Mutating a nanobody against a plasmid stabilization protein

A phenylalanine stood out on the largely helical site that this nanobody covered, a hydrophobic landmark among many charged side chains. The target was a plasmid stabilization protein from Alphaproteobacteria. All structures and outcomes here came from computational prediction, and none was confirmed by experiment.

Target sequence: MPSVRYTRRARNDVDEIIEYIAHDNPSAAETFFHRLVGKFYDLAQSPLMGREHTEFGAEVRLLPFGNYIIFYRPETSGVIIVRVLHGARHLPAAFNSEG

Starting nanobody: QVQLVESGGGVVQAGGSLRLSCAASGSDFRRIISAWYRQAPGNVRRLVAAIGTVRGRTNYEDSVRGRFTISRDNAENTVSLQMNSLKPEDTAIYYCNVKQYDLGPPSFGSSWGQGTQVTVSS

Computed backbone of the complex, before any changes:
């Protein structure tokens, strides 16, 4: 089965987003969580779906997801999620910041 | 399974204060979104206050803003609601809610306390 792995920074990114949404609407956080994770598993099944952007690192690909950008790398049996960042941010600076 | 035990409810005169507490057993609070809801007779259960784990962001129903304070204590695995300047319209059953999630395998769960009665007499 395709696998989804996460960097520490990616886990922190997801936690911050979920908390941000839950601040206003806890039920919306659950809905968003399932949609986001569902997309991660879609990527694991089709790892070349996102566009390659090697300026963020070797084999790094980007996929838009709502107001967010999923940064990931293909792996032998799935993907590793590298970052999940809001698309309005200055992505090079945000990508390199601590999680 | 997260087990929640609520305490601190009771009867108090208008203008008084109560502190509700909710103890969560066996939880990693770093991935927990905690909230207090209330339900008055004949009404739906409504969000009163919520607090996140990562940045500790809080949210309050407009009618309690400035009077109620939600807080959490990771060492004690508790979330509390300090209720000041209580009014008769605050009378309700108050419920603790904890949402927790995990990315591998993915899950998103929700647990509710049994409810604790708060009665504010005029």
């Amino acid at each position: 089965m395709p696998s989804v792995r996460y960097t520490r920074r990616a886990r922190n990114d997801v936690d911050e987003i979920i908390e941000y949404i839950a601040h206003d609407n806890p039920s919306a956080a659950e809905t968003f969580f399932h949609r986001l994770v569902g997309k991660f598993y879609d990527l694991a099944q089709s790892p070349l779906m996102g566009r390659e952007h090697t300026e963020f690192g070797a084999e790094v690909r980007l996929l838009p997801f709502g107001n967010y950008i999923i940064f990931y790398r293909p792996e032998t049996s799935g993907v590793i999620i590298v970052r999940v960042l809001h698309g309005a941010r200055h992505l090079p600076a945000a990508f390199n910041s601590e999680g | 399974q997260v087990q929640l035990v609520e305490s601190g409810g009771g009867v108090v005169q208008a203008g008084g204060s109560l502190r509700l507490s909710c103890a969560a057993s066996g939880s990693d609070f770093r991935r927990i979104i905690s909230a207090w809801y209330r339900q008055a007779p004949g009404n739906v259960r409504r969000l009163v206050a919520a607090i996140g784990t990562v940045r500790g962001r809080t949210n309050y129903e407009d009618s309690v803003r400035g009077r109620f304070t939600i807080s959490r204590d990771n060492a004690e695995n508790t979330v509390s609601l300090q209720m000041n300047s209580l009014k008769p319209e605050d009378t309700a059953i108050y419920y603790c809610n904890v949402k927790q999630y995990d990315l591998g395998p993915p899950s998103f769960g929700s647990s509710w306390g049994q409810g604790t009665q708060v009665t504010v007499s005029s």

Residues were numbered sequentially along each chain, without an antibody numbering scheme. In the starting model, the nanobody's CDR3 surrounded that phenylalanine, target Phe33, with Tyr101, Pro106 and Phe108. CDR2 lay along the target helix bearing Asp15, Glu16, Glu19 and His23, while Ile33 of CDR1 touched target Ala22. In each round, a script mutated the best design so far, called the parent sequence, and the variant was compared with it.

Round 1. V54A and R57N in CDR2, together with K99R in CDR3, were predicted to be neutral. Ala54 kept the backbone hydrogen bond to target Glu19 but touched Glu16 instead of Asp15. Asn57 gave up the arginine's contacts with target Tyr20 and His23, Arg99 met target Pro26 as the lysine had, and nanobody Arg55 lost its backbone bond to Glu19. These losses may have been minor, or offset within the group. The parent sequence stayed.

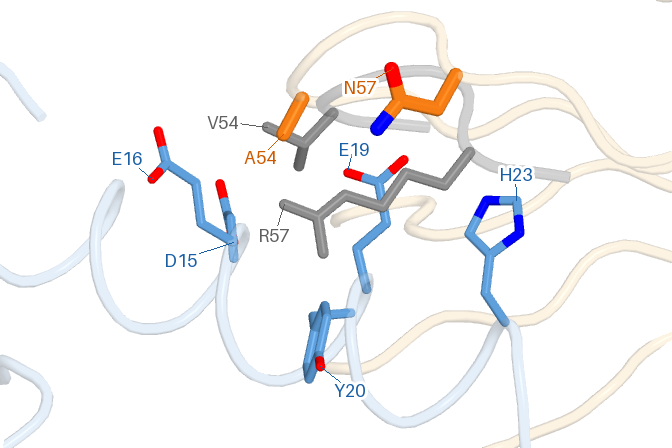
V54A and R57N beside target Asp15, Glu16, Glu19, Tyr20 and His23, with old side chains in gray, new ones in orange and target residues in blue. Each close-up shows one of several predicted models, with close polar atoms joined by dashes; a bond that most other predictions lack is treated as absent in the text.

Round 2. Y101W in CDR3 ranked better. Like the tyrosine, Trp101 hydrogen-bonded to target Asp15 and lay against Asp15, Ile18 and Phe33, but it also reached Glu19. Nearby, nanobody Arg31 gained contact with Asp15, and nanobody Ile33 with Glu19. The larger indole probably covered more of this partly hydrophobic surface while still offering a hydrogen-bond donor. Y101W was carried forward.

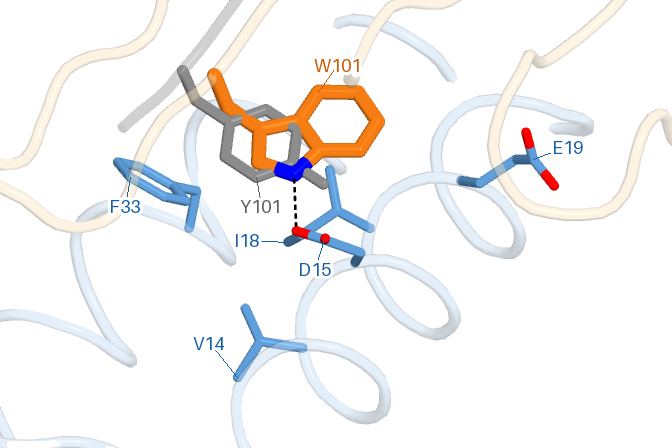
Y101W with target Asp15, Ile18, Glu19 and Phe33.

Round 3. F108Y in CDR3 was predicted to diminish binding. Both rings rested on target Ala29, Glu30 and Phe33, so the contacts did not explain the difference. One possibility was that the added hydroxyl shed water without finding a partner. Phe108 was retained.

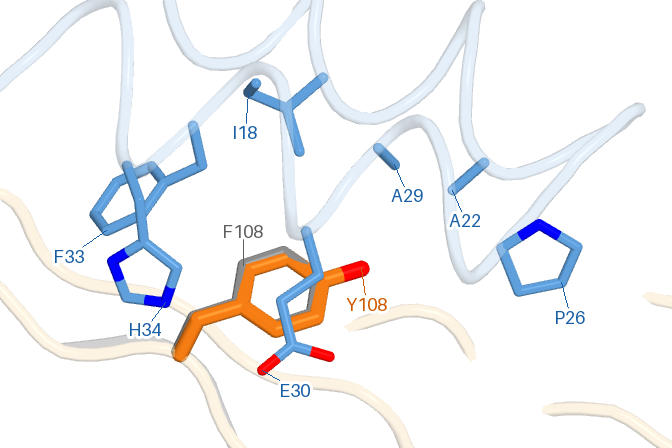
F108Y near target Ala29, Glu30, Phe33 and His34.

Round 4. F108L ranked worse than the parent sequence. Leucine still met target Glu30 and Phe33 but fell short of Ala29. A smaller, branched side chain probably covered this patch less well than a flat ring, and the mutation was dropped.

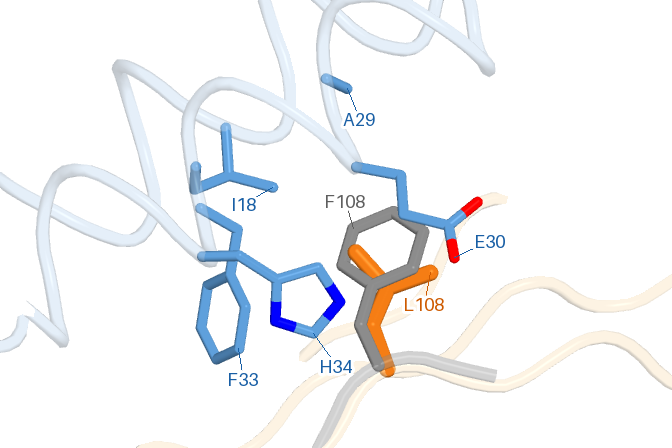
F108L with target Ala29, Glu30 and Phe33.

Round 5. The combination of I33L in CDR1, N59D in CDR2 and S107I in CDR3 was predicted to be strongly deleterious. Nanobody Leu33 stayed on target Ala22 but exchanged Glu19 for His23. Asn59 had hydrogen-bonded to the backbone of target His23, whereas Asp59 bonded to that histidine in a different way. Ile107, like the serine, only grazed target Phe33. Aspartate lacks the amide donor of asparagine and brought negative charge toward an acidic helix, which may have hurt, but no single mutation could be blamed. All were discarded.

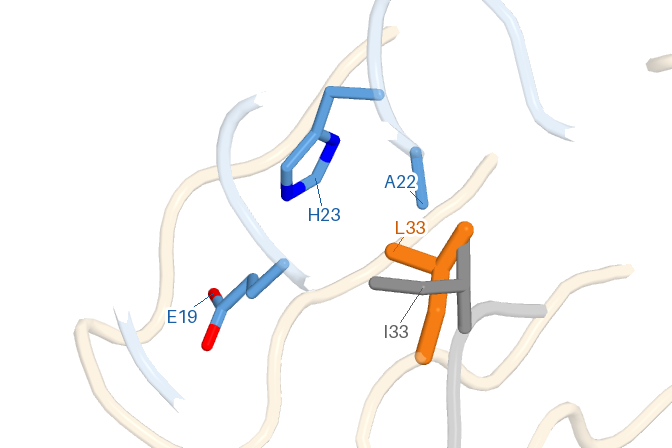
I33L beside target Glu19, Ala22 and His23.

Round 6. T53I in CDR2, with P106L and F108V in CDR3, ranked far worse. The model could not place this variant on the target reliably, so its contacts were unknown. In the parent sequence, the Thr53 backbone had bonded to target Glu19, Pro106 had touched Phe33 and Val37, and Phe108 had covered Ala29, Glu30 and Phe33. Removing a rigid proline and an aromatic ring together plausibly disrupted the fit around Phe33. The variant was set aside.

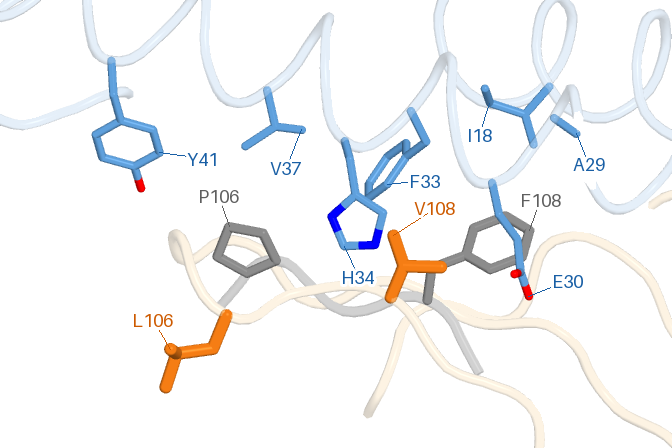
F108V and P106L with target Ala29, Glu30, Phe33, Val37 and Tyr41.

Round 7. S107V in CDR3 was predicted to be neutral. Serine and valine each only brushed target Phe33, so the added hydrophobic surface apparently had little to rest against. Ser107 remained.

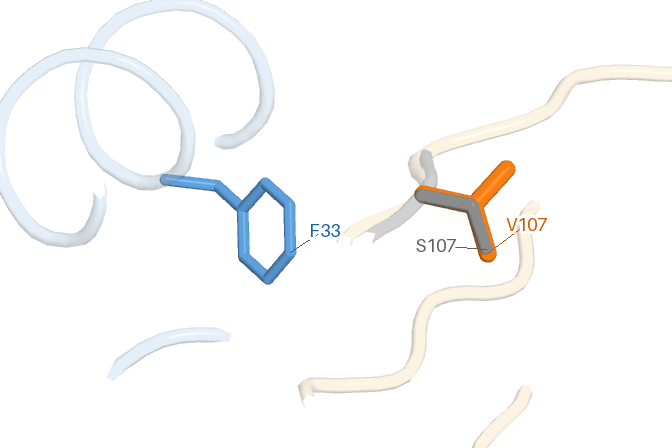
S107V next to target Phe33.

Round 8. L103R in CDR3 was predicted to diminish binding sharply. Leu103 had nestled among target Tyr6, Arg11, Val14 and Phe33. Arginine added a backbone hydrogen bond to Tyr6 and a salt bridge to Asp15, but it lost Phe33 and put its positive charge close to Arg11. Nanobody Trp101 also lost touch with target Glu19. Repulsion and poorer hydrophobic packing probably outweighed the new polar bonds, and leucine was kept.

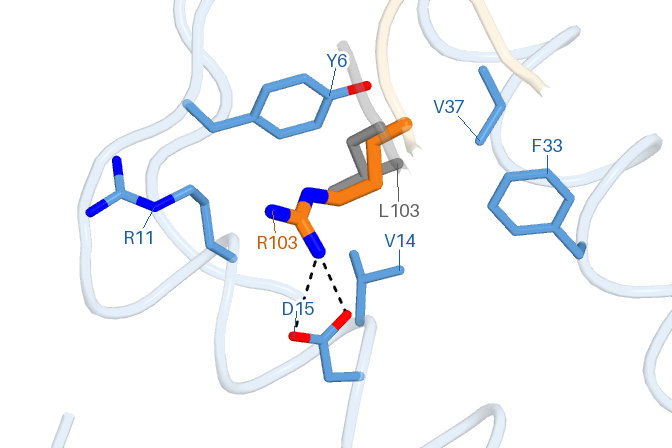
L103R among target Tyr6, Arg11, Val14, Asp15 and Phe33.

Round 9. R57Y in CDR2 was predicted to boost binding. In the current parent sequence, Arg57 touched only target His23. Tyr57 spread across Glu19, Tyr20 and His23, and both its backbone and that of nanobody Gly56 gained hydrogen bonds to Glu19. Nanobody Ile33 shifted from Glu19 to His23, while Leu103 lost contact with target Phe33. A broad ring seemed to suit the surface by Tyr20 and His23 better than a flexible, charged chain. R57Y joined the parent sequence.

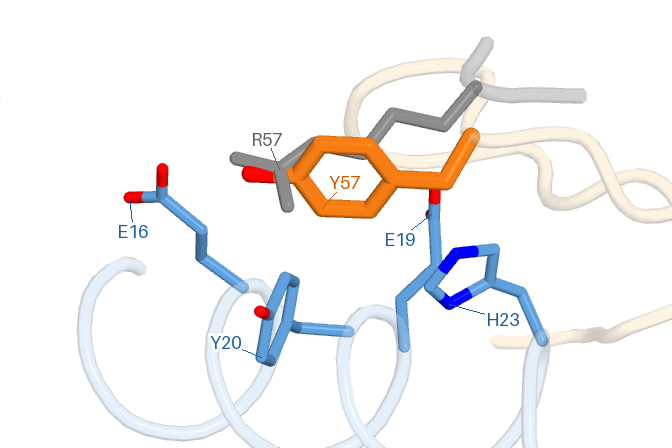
R57Y with target Glu16, Glu19, Tyr20 and His23.

Round 10. F108L, now on the parent sequence containing Tyr57, again ranked worse. Contact with target Ala29 disappeared as before. In addition, nanobody Pro106 left target Phe33, and Thr53 lost its backbone bond to target Glu19. The repeated result suggested that the need for the ring did not depend on the change in CDR2. Phe108 stayed.

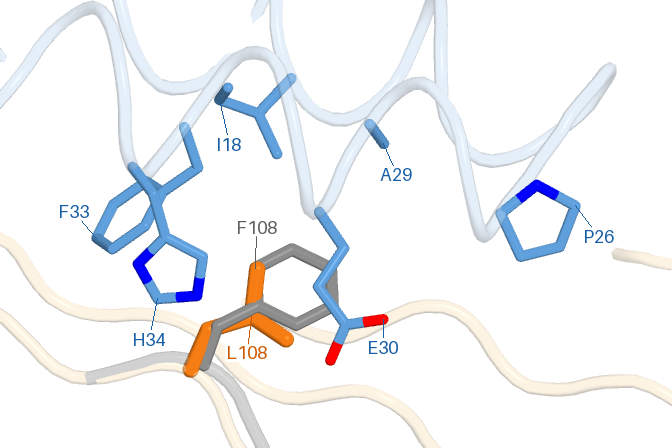
F108L near target Pro26, Ala29, Glu30 and Phe33.

Round 11. Repeating S107V on this parent sequence left the ranking essentially unchanged. Valine again lay at the fringe of target Phe33, consistent with a position that contributed little directly. It was not adopted.

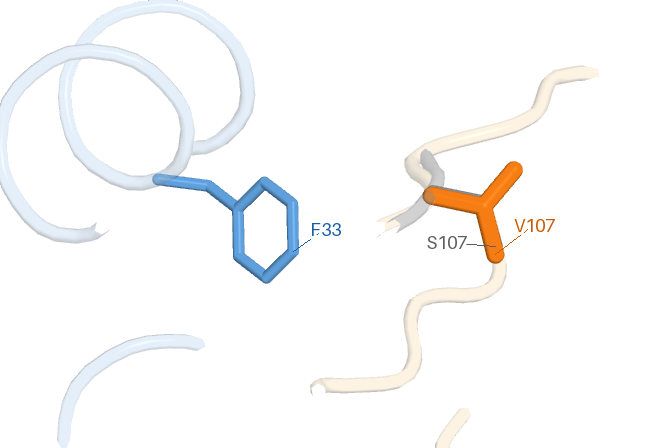
S107V alongside target Phe33.

Round 12. I32V in CDR1, V54I in CDR2 and G104D in CDR3 were together predicted to be beneficial. Neither side chain at position 32 made lasting contact with the target. Ile54 kept the valine's contacts with target Asp15 and Glu19, including the backbone bond, but no longer touched Glu16. Asp104 formed a salt bridge with target Arg11, which glycine had only skimmed. Elsewhere, nanobody Leu103 regained target Phe33, and Tyr57 lost its backbone bond to Glu19. The new charge pair was the most obvious explanation, although no variant isolated it. All three mutations were carried forward.

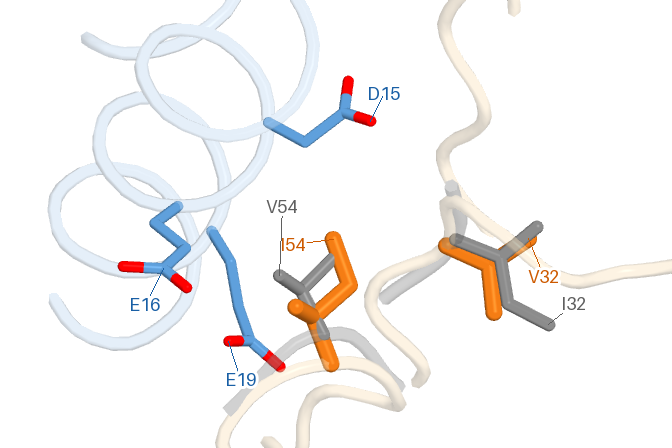
V54I and I32V with target Asp15, Glu16 and Glu19.

Round 13. Y57K was predicted to be deleterious. Lysine touched target His23 and made a backbone hydrogen bond to it, but abandoned Glu19 and Tyr20. Nanobody Ile33 lost His23, and Gly56 lost its bond to Glu19. As with arginine, a positive charge near the acidic helix apparently could not substitute for the ring's coverage. Tyr57 was retained.

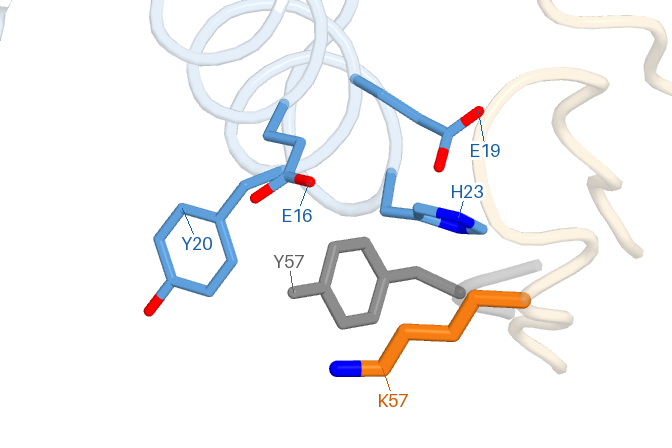
Y57K beside target Glu19, Tyr20 and His23.

Round 14. T53I on its own ranked level with the parent sequence. The hydrogen bond to target Glu19 came from the backbone and survived the change of side chain. This pointed toward the CDR3 mutations as the likelier trouble in round 6, although the parent sequence had since changed. Thr53 remained.

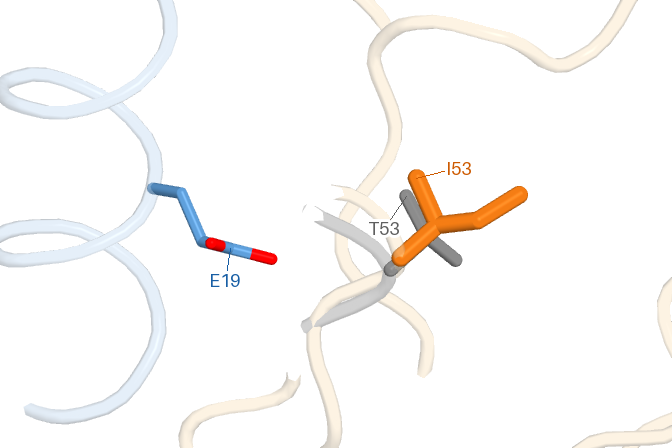
T53I next to target Glu19.

Round 15. Y57V ranked worse. Valine reached only target His23, leaving Glu19 and Tyr20, and a new contact between nanobody Ile54 and target Glu16 did not make up for it. Hydrophobicity alone thus seemed insufficient at position 57 without the reach of a ring. The mutation was dropped.

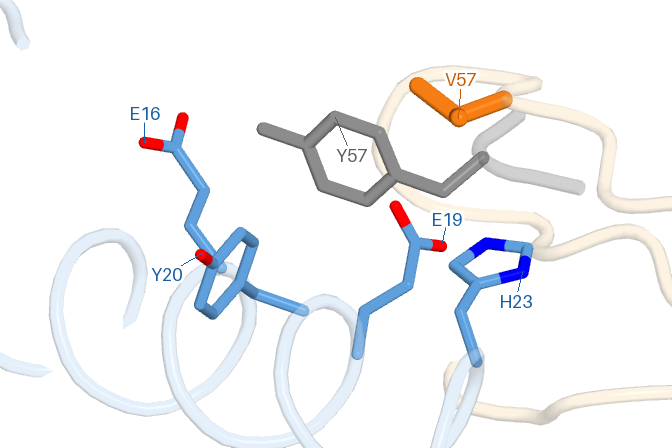
Y57V with target Glu16, Glu19, Tyr20 and His23.

Round 16. I54L in CDR2, combined with L103F and F108M in CDR3, was predicted to diminish binding greatly. Each new side chain touched the same target residues as its predecessor. Nanobody Arg31 gained a salt bridge to target Asp15 but came close to the like charge of Arg11, while Tyr57 regained its backbone bond to Glu19 and Ile33 lost His23. These shifts did not clearly explain so large a drop. Crowding at position 103 or loss of the ring at 108 may have contributed, but the effects could not be separated. The parent sequence was kept.

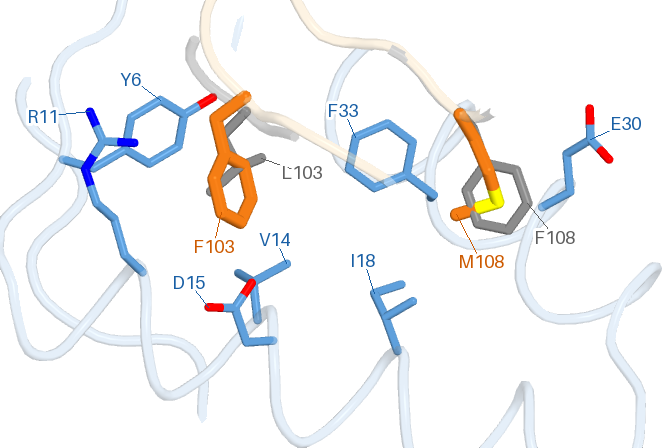
L103F and F108M among target Tyr6, Arg11, Val14, Glu30 and Phe33.

The best design overall came from round 12 and carried I32V, V54I, R57Y, Y101W and G104D. It ranked far better than the starting nanobody, and its interface was predicted with confidence.

Final nanobody: QVQLVESGGGVVQAGGSLRLSCAASGSDFRRVISAWYRQAPGNVRRLVAAIGTIRGYTNYEDSVRGRFTISRDNAENTVSLQMNSLKPEDTAIYYCNVKQWDLDPPSFGSSWGQGTQVTVSS

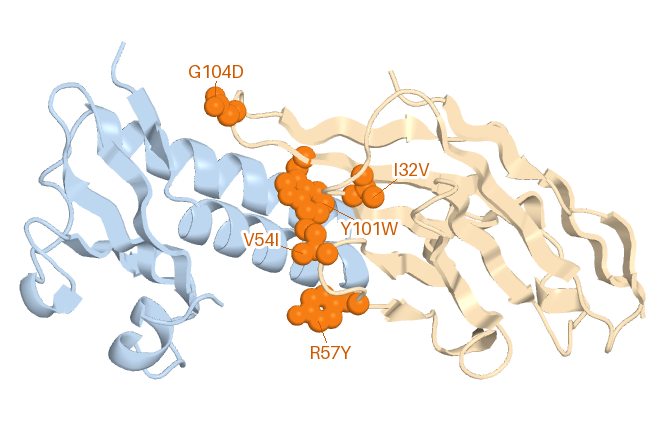
The whole final complex, with the target in pale blue, the nanobody in pale orange and the side chains that differ from the start as orange spheres.

The predictions favored a hydrophobic CDR3 fitted around target Phe33. That meant a large aromatic hydrogen-bond donor at nanobody position 101, by target Asp15 and Ile18, and phenylalanine at 108, over Ala29 and Glu30. Leucine at 103 filled the space by Tyr6 and Val14. Pro106 covered Val37 and Tyr41, though it was never mutated alone. An acidic residue at 104, paired with target Arg11, belonged to a favorable combination.

In CDR2, the predictions favored tyrosine at 57 across target Glu19, Tyr20 and His23. The final model also had backbone hydrogen bonds from positions 53 to 56 to Glu19, a salt bridge from Arg55 to Glu16, and Asn59 bonded to the His23 backbone. Isoleucine at 53 and valine at 107 were tolerated without gain. The predictions argued against positive charge at 103 beside target Arg11, against lysine, arginine or valine in place of Tyr57, and against shrinking Phe108 or adding a hydroxyl to it.